The binder, a 64-residue helical miniprotein, covers a mostly helical surface of the bacterial addiction module toxin RelE, where charged side chains lie beside an aromatic and aliphatic patch bordered by a loop and the N-terminus. All structures and effects on binding described here come from computational prediction, not from laboratory tests.

Target sequence: MKQIRKLVFYKTYFFEFFERQEKKVKEKIDFGLYLLQYVNQLPGKYVGSTKEKNLFYLRIKQGSDIYRIFFCYDEDKIVVIMNGLTKKSQKIPENEIDKAISIKKQYFDEK

Starting binder sequence: DEKEKIKEKLMASVEELIEEIQSETAREQAREYIEILLEQGYEEDEIEEFVVEFLKEQIKKSYQ

Predicted structure:
């Protein structure tokens, strides 16, 4: 099976969060990112959309916690922007969406 | 149920690779990957190949 999308990690936003996570969480995030690179269309339980055009998130469940990894598309690349807050709520806080939008804008302004 | 039988058959075929990985999540990830690929209409032998590739990458990572 061929890789259909490439990962780009914009600056250190994602890694600053990722390095603090426990091994099991890191493994699940890695798996989700693997799926994004190799599977054409992931079901909605794995990928969610936001009100912002071209802003999505990977949904990772560990126990009762829900992690969100925000990303956007840039042609054949998946630009990993930041992690979302690990809340037990299904609703994404507005400030996290606003932060992700700001980082996405920085990426496209600088590329 | 036929989908579940295929899942179990595929899980059995990759059991040795799963056991080689030093990961608590590898078995569940293999099951999730199989389920996703089945839902997307891949054939059983294709799915086995894809899952084997995934698991071999996880094994390779564990030696780093």
């Amino acid at each position: 099976m061929k890789q259909i999308r490439k990962l780009v990690f914009y600056k250190t936003y994602f890694f600053e969060f990722f390095e603090r996570q426990e091994k099991k969480v890191k493994e699940k995030i890695d798996f989700g990112l693997y799926l994004l690179q190799y599977v054409n269309q992931l079901p909605g339980k794995y990928v969610g959309s936001t009100k912002e055009k071209n802003l999505f998130y990977l949904r990772i469940k560990q126990g009762s916690d829900i992690y969100r990894i925000f990303f956007c598309y840039d042609e054949d690349k998946i630009v990993v922007i930041m992690n979302g807050l690990t809340k037990k709520s299904q609703k994404i806080p507005e400030n996290e969406i606003d932060k992700a939008i700001s980082i996405k804008k920085q990426y496209f302004d600088e590329k | 149920d036929e989908k579940e039988k295929i899942k179990e058959k595929l899980m059995a075929s990759v059991e040795e690779l799963i056991e080689e990985i030093q990961s608590e999540t590898a078995r569940e990830q293999a099951r999730e990957y199989i389920e996703i690929l089945l839902e997307q209409g891949y054939e059983e032998d294709e799915i086995e190949e894809f899952v084997v590739e995934f698991l071999k990458e996880q094994i390779k990572k564990s030696y780093q």

At the start, binder Tyr33 and Ile36 in helix 2 and Phe54 in helix 3 cover target Phe31, Tyr34 and Leu35, while binder Ser23, Thr25 and Gln29 hydrogen-bond to target Glu27. Each trial mutates the template, meaning the best binder so far, and is compared with it.

In trial 1, with glutamate 32 to proline and glutamate 53 to glutamine, the binder's predicted hold on the target is weaker. The glutamates touch target Phe31 and the Met1 backbone, respectively, but the variant cannot be placed reliably. Proline may disrupt helix 2, although neither mutation is tested alone.

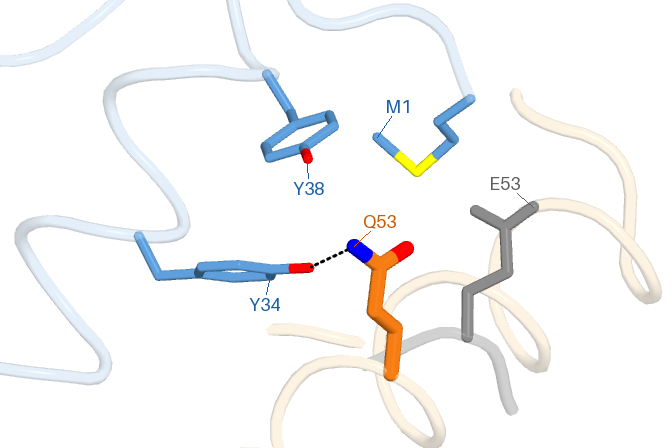
Glutamate 53 to glutamine near target Met1, Tyr34 and Tyr38, with the old side chain gray, the new one orange and target residues blue. Throughout, dashed lines are the polar contacts of just the one model drawn; the text goes by what most predictions agree on, which may be fewer bonds.

In trial 2, the model says phenylalanine 54 to tyrosine leaves the interface about as strong. Either ring rests on target Phe31 and Tyr34, so the hydroxyl appears tolerated. New hydrogen bonds elsewhere bring no clear advantage, and the template stays.

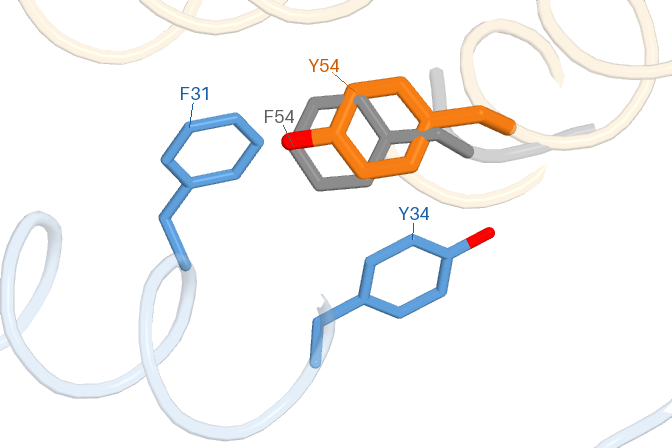
Phenylalanine 54 to tyrosine beside target Phe31 and Tyr34.

Trial 3 evaluates lysine 61 to arginine, which neither helps nor hurts predicted binding. In helix 3, lysine only grazes target Asp30, whereas arginine forms a salt bridge with it, perhaps too exposed to add much. The mutation is not kept.

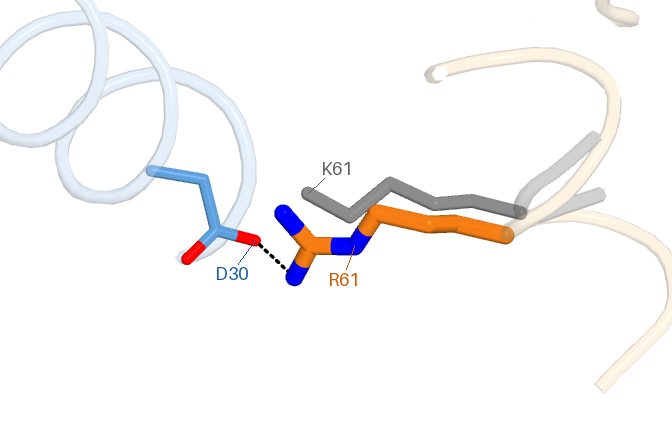
Lysine 61 to arginine beside target Asp30.

In trial 4, glutamine 29 to asparagine makes for a better predicted binder. The shorter amide still bonds to the backbone of target Glu27 and lies against Phe31. Binder Thr25 loses its hydrogen bond, but Glu32 now engages target Lys45 and Tyr46, suggesting that helix 2 settles more favorably. This variant becomes the template.

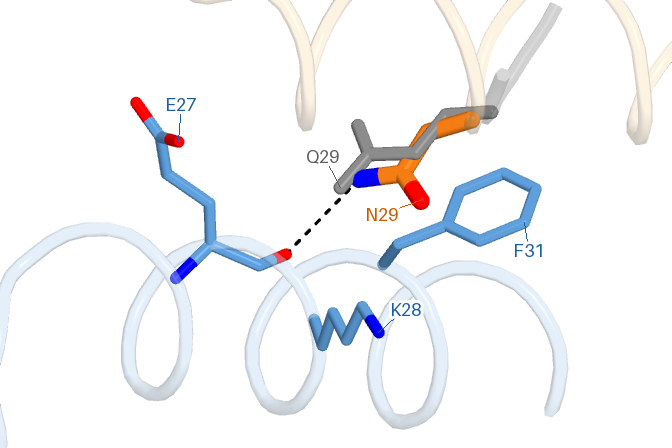
Glutamine 29 to asparagine among target Glu27, Lys28 and Phe31.

Introduced in trial 5, threonine 25 to histidine and asparagine 29 to threonine give a predicted affinity that is severely compromised. The original residues meet target Lys24, Glu27, Lys28 and Phe31, and no dependable complex emerges without them. A bulky ring or a branched side chain may fit this stretch poorly.

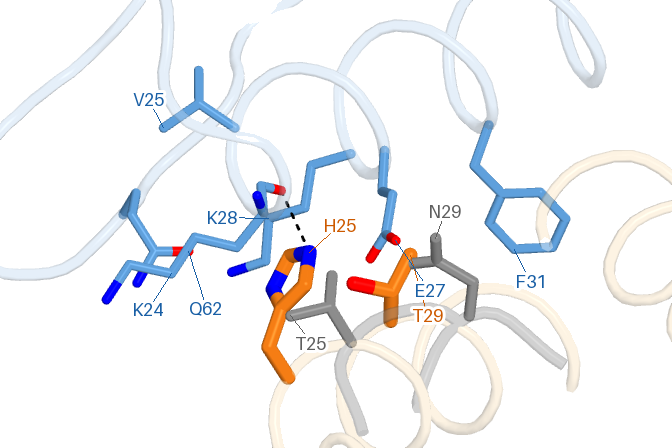
Threonine 25 to histidine and asparagine 29 to threonine near target Lys24, Glu27, Lys28 and Phe31.

Where trial 6 changes glutamine 58 to phenylalanine, computed affinity falls sharply. This helix 3 glutamine has no stable target contact and the variant's placement is uncertain, so the contacts do not explain the loss.

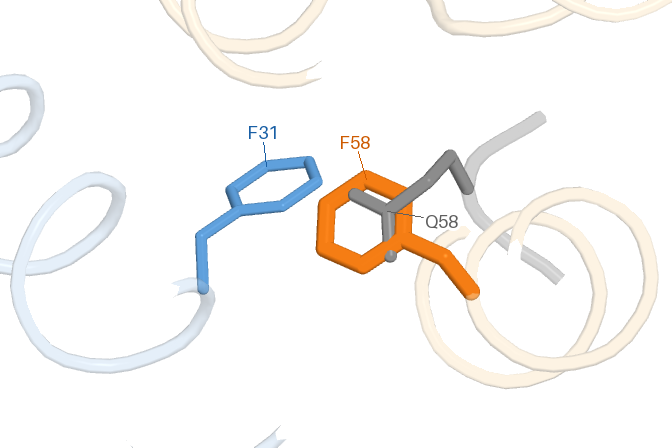
Glutamine 58 to phenylalanine near target Phe31.

In trial 7, with serine 23 to alanine and phenylalanine 54 to valine, the modelled hold is far weaker. No reliable arrangement is found. Alanine lacks the hydroxyl that bonds to target Glu27, and valine is probably too small to span target Phe31 and Tyr34; either could be responsible.

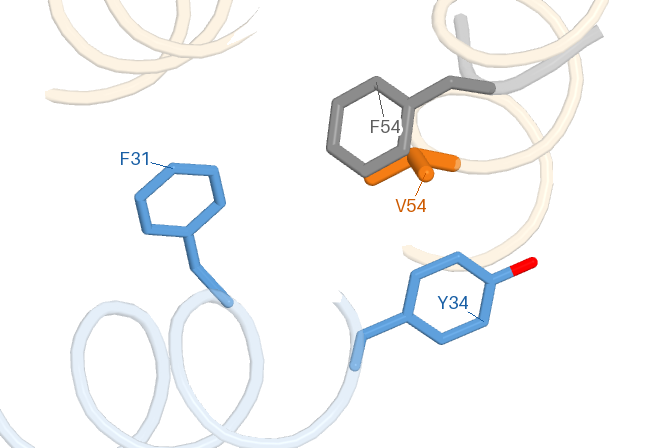
Phenylalanine 54 to valine beside target Phe31 and Tyr34.

In trial 8, the model says alanine 26 to arginine, asparagine 29 to aspartate and phenylalanine 50 to leucine weaken the interface. Where alanine hardly reaches the target, arginine bonds to its Glu27 backbone and pairs with its Asp30. However, binder Asp29, lacking an amide donor, loses the backbone bond, and Leu50 leaves target Met1. These losses apparently outweigh the added charge pairing.

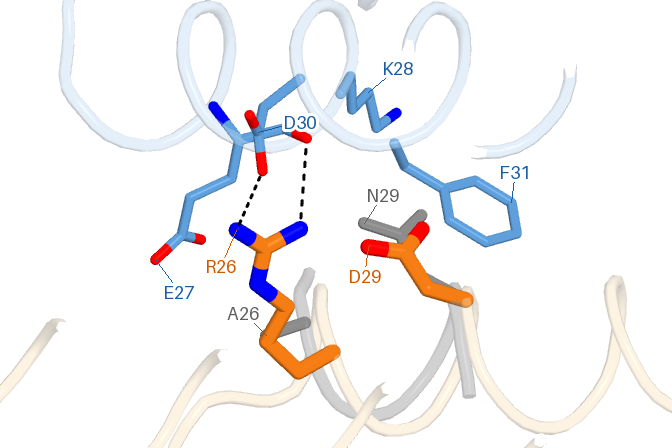
Asparagine 29 to aspartate and alanine 26 to arginine near target Glu27, Asp30 and Phe31.

In trial 9, serine 23 to glycine, tyrosine 33 to phenylalanine and phenylalanine 50 to leucine make for a much worse predicted binder. Positions 33 and 50 keep their packing partners, but hydrogen bonds from positions 23 and 29 to target Glu27, and from 33 to target Tyr34, disappear. Binder Leu37 and Tyr42 also release target Met1, so the damage may be shared among several sites.

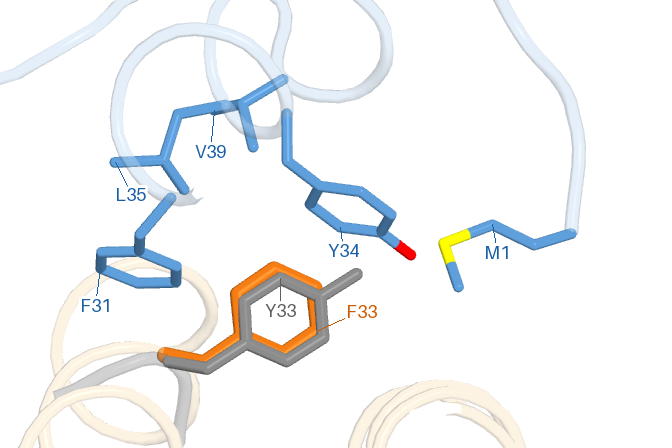
Tyrosine 33 to phenylalanine among target Phe31, Tyr34 and Leu35.

Introduced in trial 10, threonine 25 to arginine, asparagine 29 to lysine and isoleucine 36 to tryptophan greatly compromise expected affinity. The variant has no trustworthy binding geometry. Its positive charges may repel target Lys24 and Lys28, and tryptophan may crowd the space isoleucine fills against target Leu35, Val39 and Tyr46.

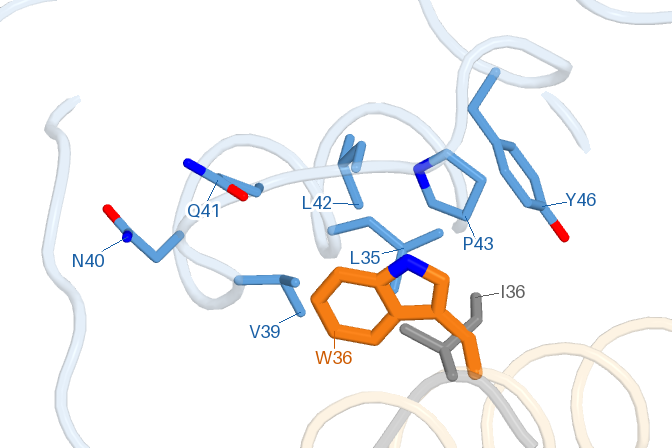
Isoleucine 36 to tryptophan, laid onto the template's pose, near target Leu35, Val39 and Tyr46.

Where trial 11 changes serine 23 to lysine and glutamine 40 to serine, predicted affinity is roughly preserved. Lysine leans on target Glu27 instead of hydrogen-bonding to it, and the short serine gives up target Val39 and Gln41. New bonds from binder Thr25 to target Glu27 may compensate. The trial 4 design remains the template.

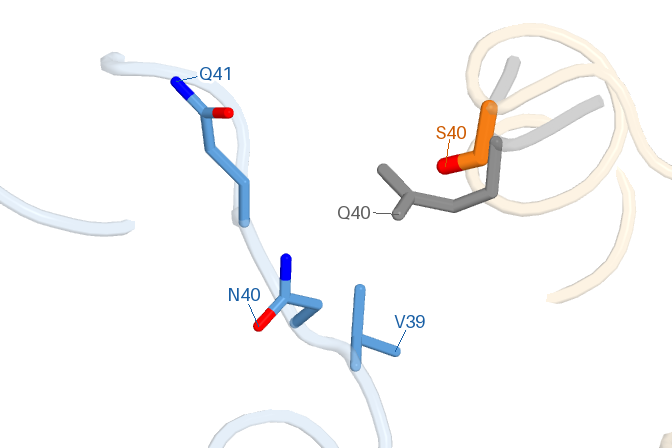
Glutamine 40 to serine beside target Val39, Asn40 and Gln41.

In trial 12, with aspartate 45 to glutamate and phenylalanine 54 to tyrosine, the predicted hold is stronger. Position 45, in helix 3, has no lasting target contact in either form, Tyr54 keeps the ring's partners, and Ile36 gains contact with target Phe31. Since tyrosine alone is neutral in trial 2, the gain may involve Glu45 or the Asn29 background, which the contacts cannot resolve. Both mutations join the template.

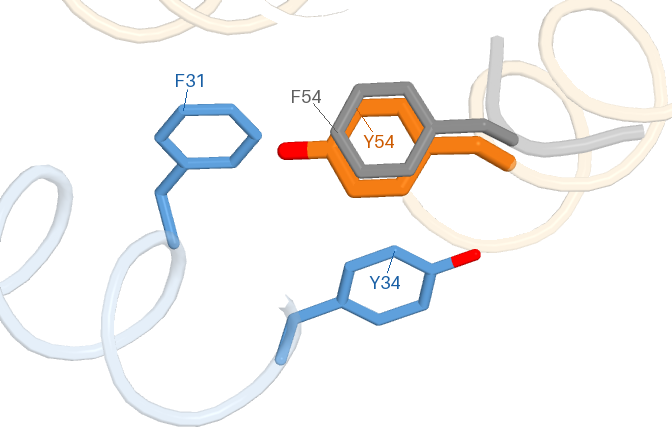
Phenylalanine 54 to tyrosine with target Phe31 and Tyr34.

In trial 13, the model says tyrosine 33 to phenylalanine and tyrosine 54 to aspartate greatly weaken the interface. Binder Phe33 keeps its packing but cannot hydrogen-bond to target Tyr34. Binder Asp54 makes such a bond, yet trading an aromatic ring for a charge beside target Phe31 is probably costly.

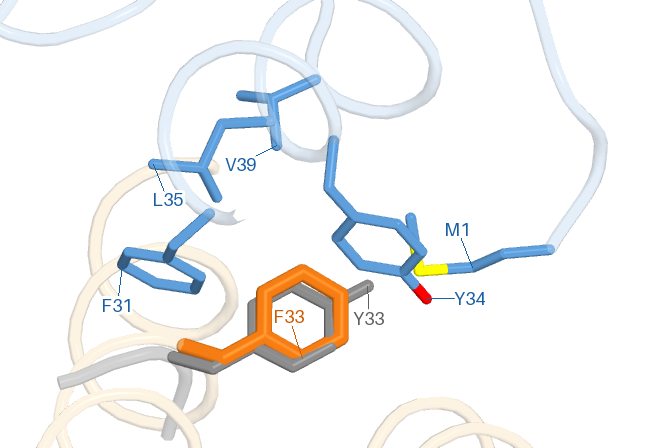
Tyrosine 33 to phenylalanine near target Met1, Phe31, Tyr34 and Leu35.

In trial 14, isoleucine 36 to methionine and glutamine 58 to phenylalanine make for a better predicted binder. The flexible methionine exchanges target Phe31 for Val39 and Pro43 while keeping Leu35 and Tyr46, and previously unengaged position 58 now lies against target Glu27. The same phenylalanine fares very poorly in trial 6, so its effect seems to depend on the surrounding sequence. Both mutations are carried forward.

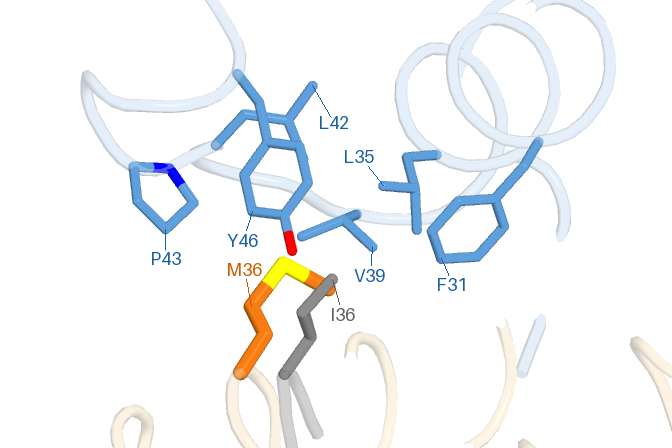
Isoleucine 36 to methionine among target Leu35, Val39, Pro43 and Tyr46.

Introduced in trial 15, phenylalanine 50 to leucine and tyrosine 54 to glutamate give a computed affinity that is badly compromised. The rings covering target Met1, Phe31 and Tyr34 are gone, and the variant finds no convincing position. As in trial 13, an acid seems ill suited to this aromatic patch.

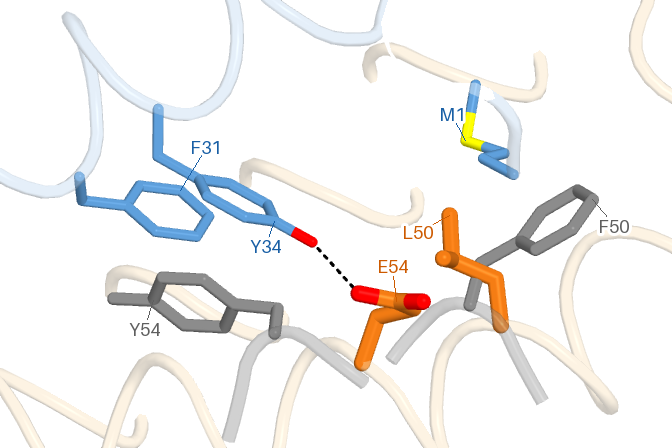
Tyrosine 54 to glutamate and phenylalanine 50 to leucine near target Met1, Phe31 and Tyr34.

Where trial 16 changes phenylalanine 50 to leucine and tyrosine 54 to phenylalanine, predicted affinity drops steeply. Both positions keep their partners, and the lost bond from binder Thr25 to target Glu27 hardly explains so large a fall. The two rings at 54 perform alike in trial 2, which casts suspicion on Leu50 without isolating it.

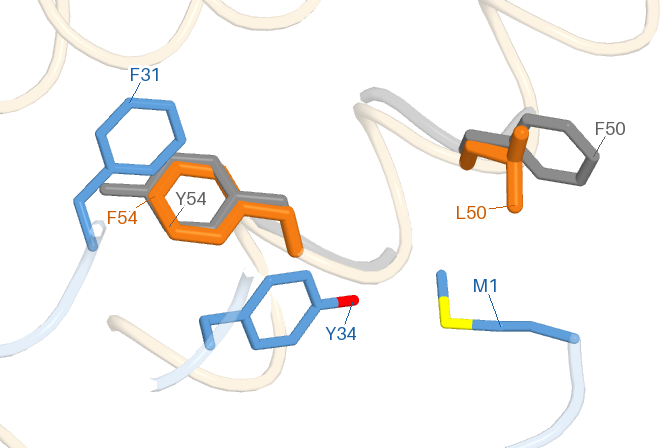
Tyrosine 54 to phenylalanine and phenylalanine 50 to leucine near target Met1, Phe31 and Tyr34.

In trial 17, with serine 23 to arginine, methionine 36 to leucine and glutamine 40 to leucine, the modelled hold is stronger. In the binder's loop, arginine replaces a hydrogen bond to target Glu27 with a salt bridge, despite the like charge of nearby target Lys23. Binder Leu36 retains target Leu35, Pro43 and Tyr46, while Leu40 forfeits the bond to the target Gln41 backbone. Binder Glu28 also pairs with target Lys24, so better charge matching may contribute. All three mutations enter the template.

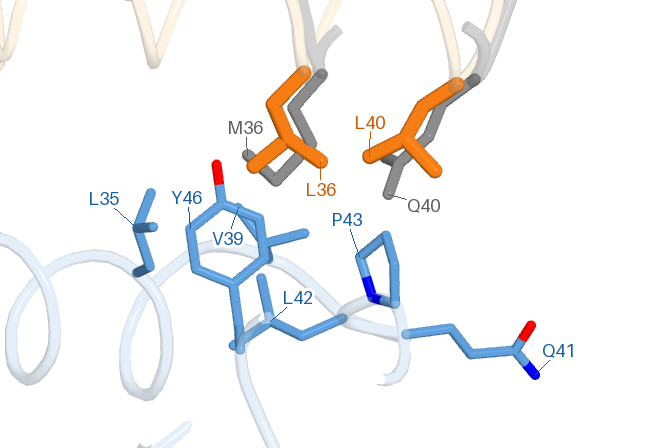
Methionine 36 to leucine and glutamine 40 to leucine near target Leu35, Val39, Gln41, Pro43 and Tyr46.

In trial 18, the model says glutamate 32 to tryptophan weakens the interface. Tryptophan keeps the contacts with target Phe31 and Tyr46 and reaches target Ile60, but binder Glu28 loses its salt bridge to target Lys24. The bulky ring may shift helix 2 at the expense of that pairing.

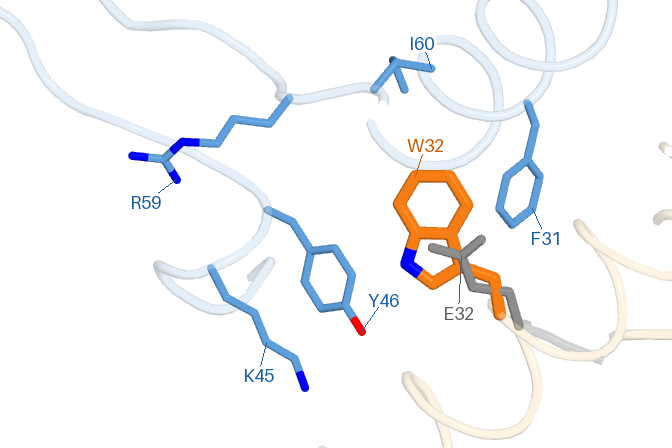
Glutamate 32 to tryptophan among target Phe31, Lys45, Tyr46 and Ile60.

Trial 19 evaluates glutamate 28 to valine and phenylalanine 58 to tyrosine, which together severely hurt predicted binding. The complex cannot be modelled with confidence. Valine cannot form glutamate's salt bridges to target Lys24 and Lys28, a plausible cause, though the added hydroxyl near target Glu27 may also matter.

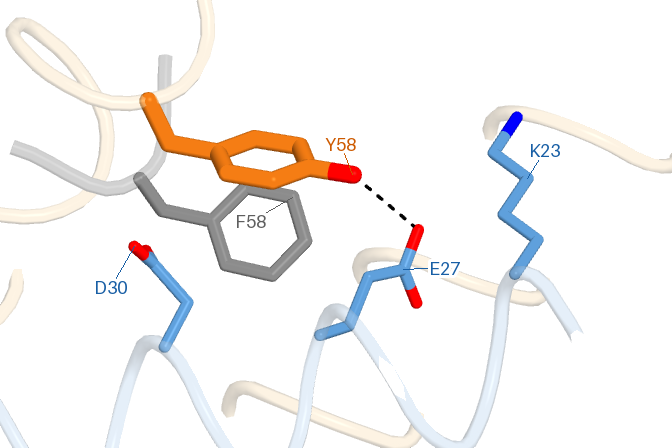
Phenylalanine 58 to tyrosine near target Lys23, Glu27 and Asp30.

The best design is that of trial 17, predicted to bind far better than the start through a confidently modelled interface. It carries Arg23, Asn29, Leu36, Leu40, Glu45, Tyr54 and Phe58.

Final binder sequence: DEKEKIKEKLMASVEELIEEIQRETARENAREYIELLLELGYEEEEIEEFVVEYLKEFIKKSYQ

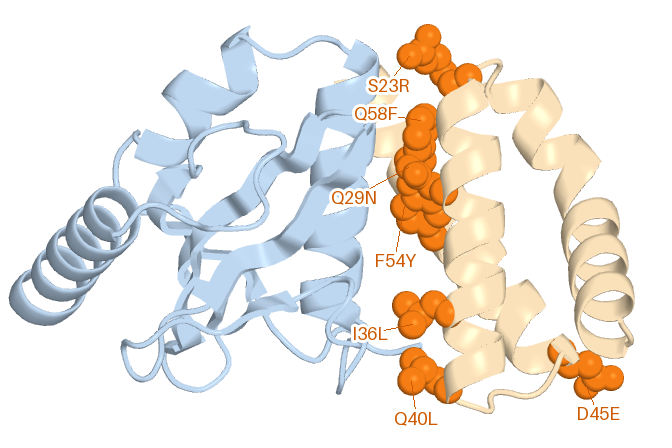
The final complex, with the target pale blue, the binder pale orange and side chains that differ from the start as orange spheres.

The predictions favor a binder that covers target Phe31, Tyr34 and Leu35 with aromatic rings at positions 33 and 54, and places a medium-sized nonpolar side chain, leucine or methionine, at 36 against target Pro43 and Tyr46. Phenylalanine at 50, over target Met1, seems worth keeping: every variant with leucine there fares worse, although always alongside other mutations.

Around this core, they favor asparagine at 29 to bond with the target Glu27 backbone, the only gain isolated to a single mutation. The best design also meets target Glu27 with arginine at 23, threonine at 25 and, in this sequence context, phenylalanine at 58, and it sets glutamate at 28 against target Lys24 and Lys28. The predictions disfavor tryptophan at 32 and, on the less direct evidence of combined mutations, proline at 32, small or acidic residues at 54, and bulky or positive ones at 25 and 29. An extra contact alone is no assurance of stronger predicted binding.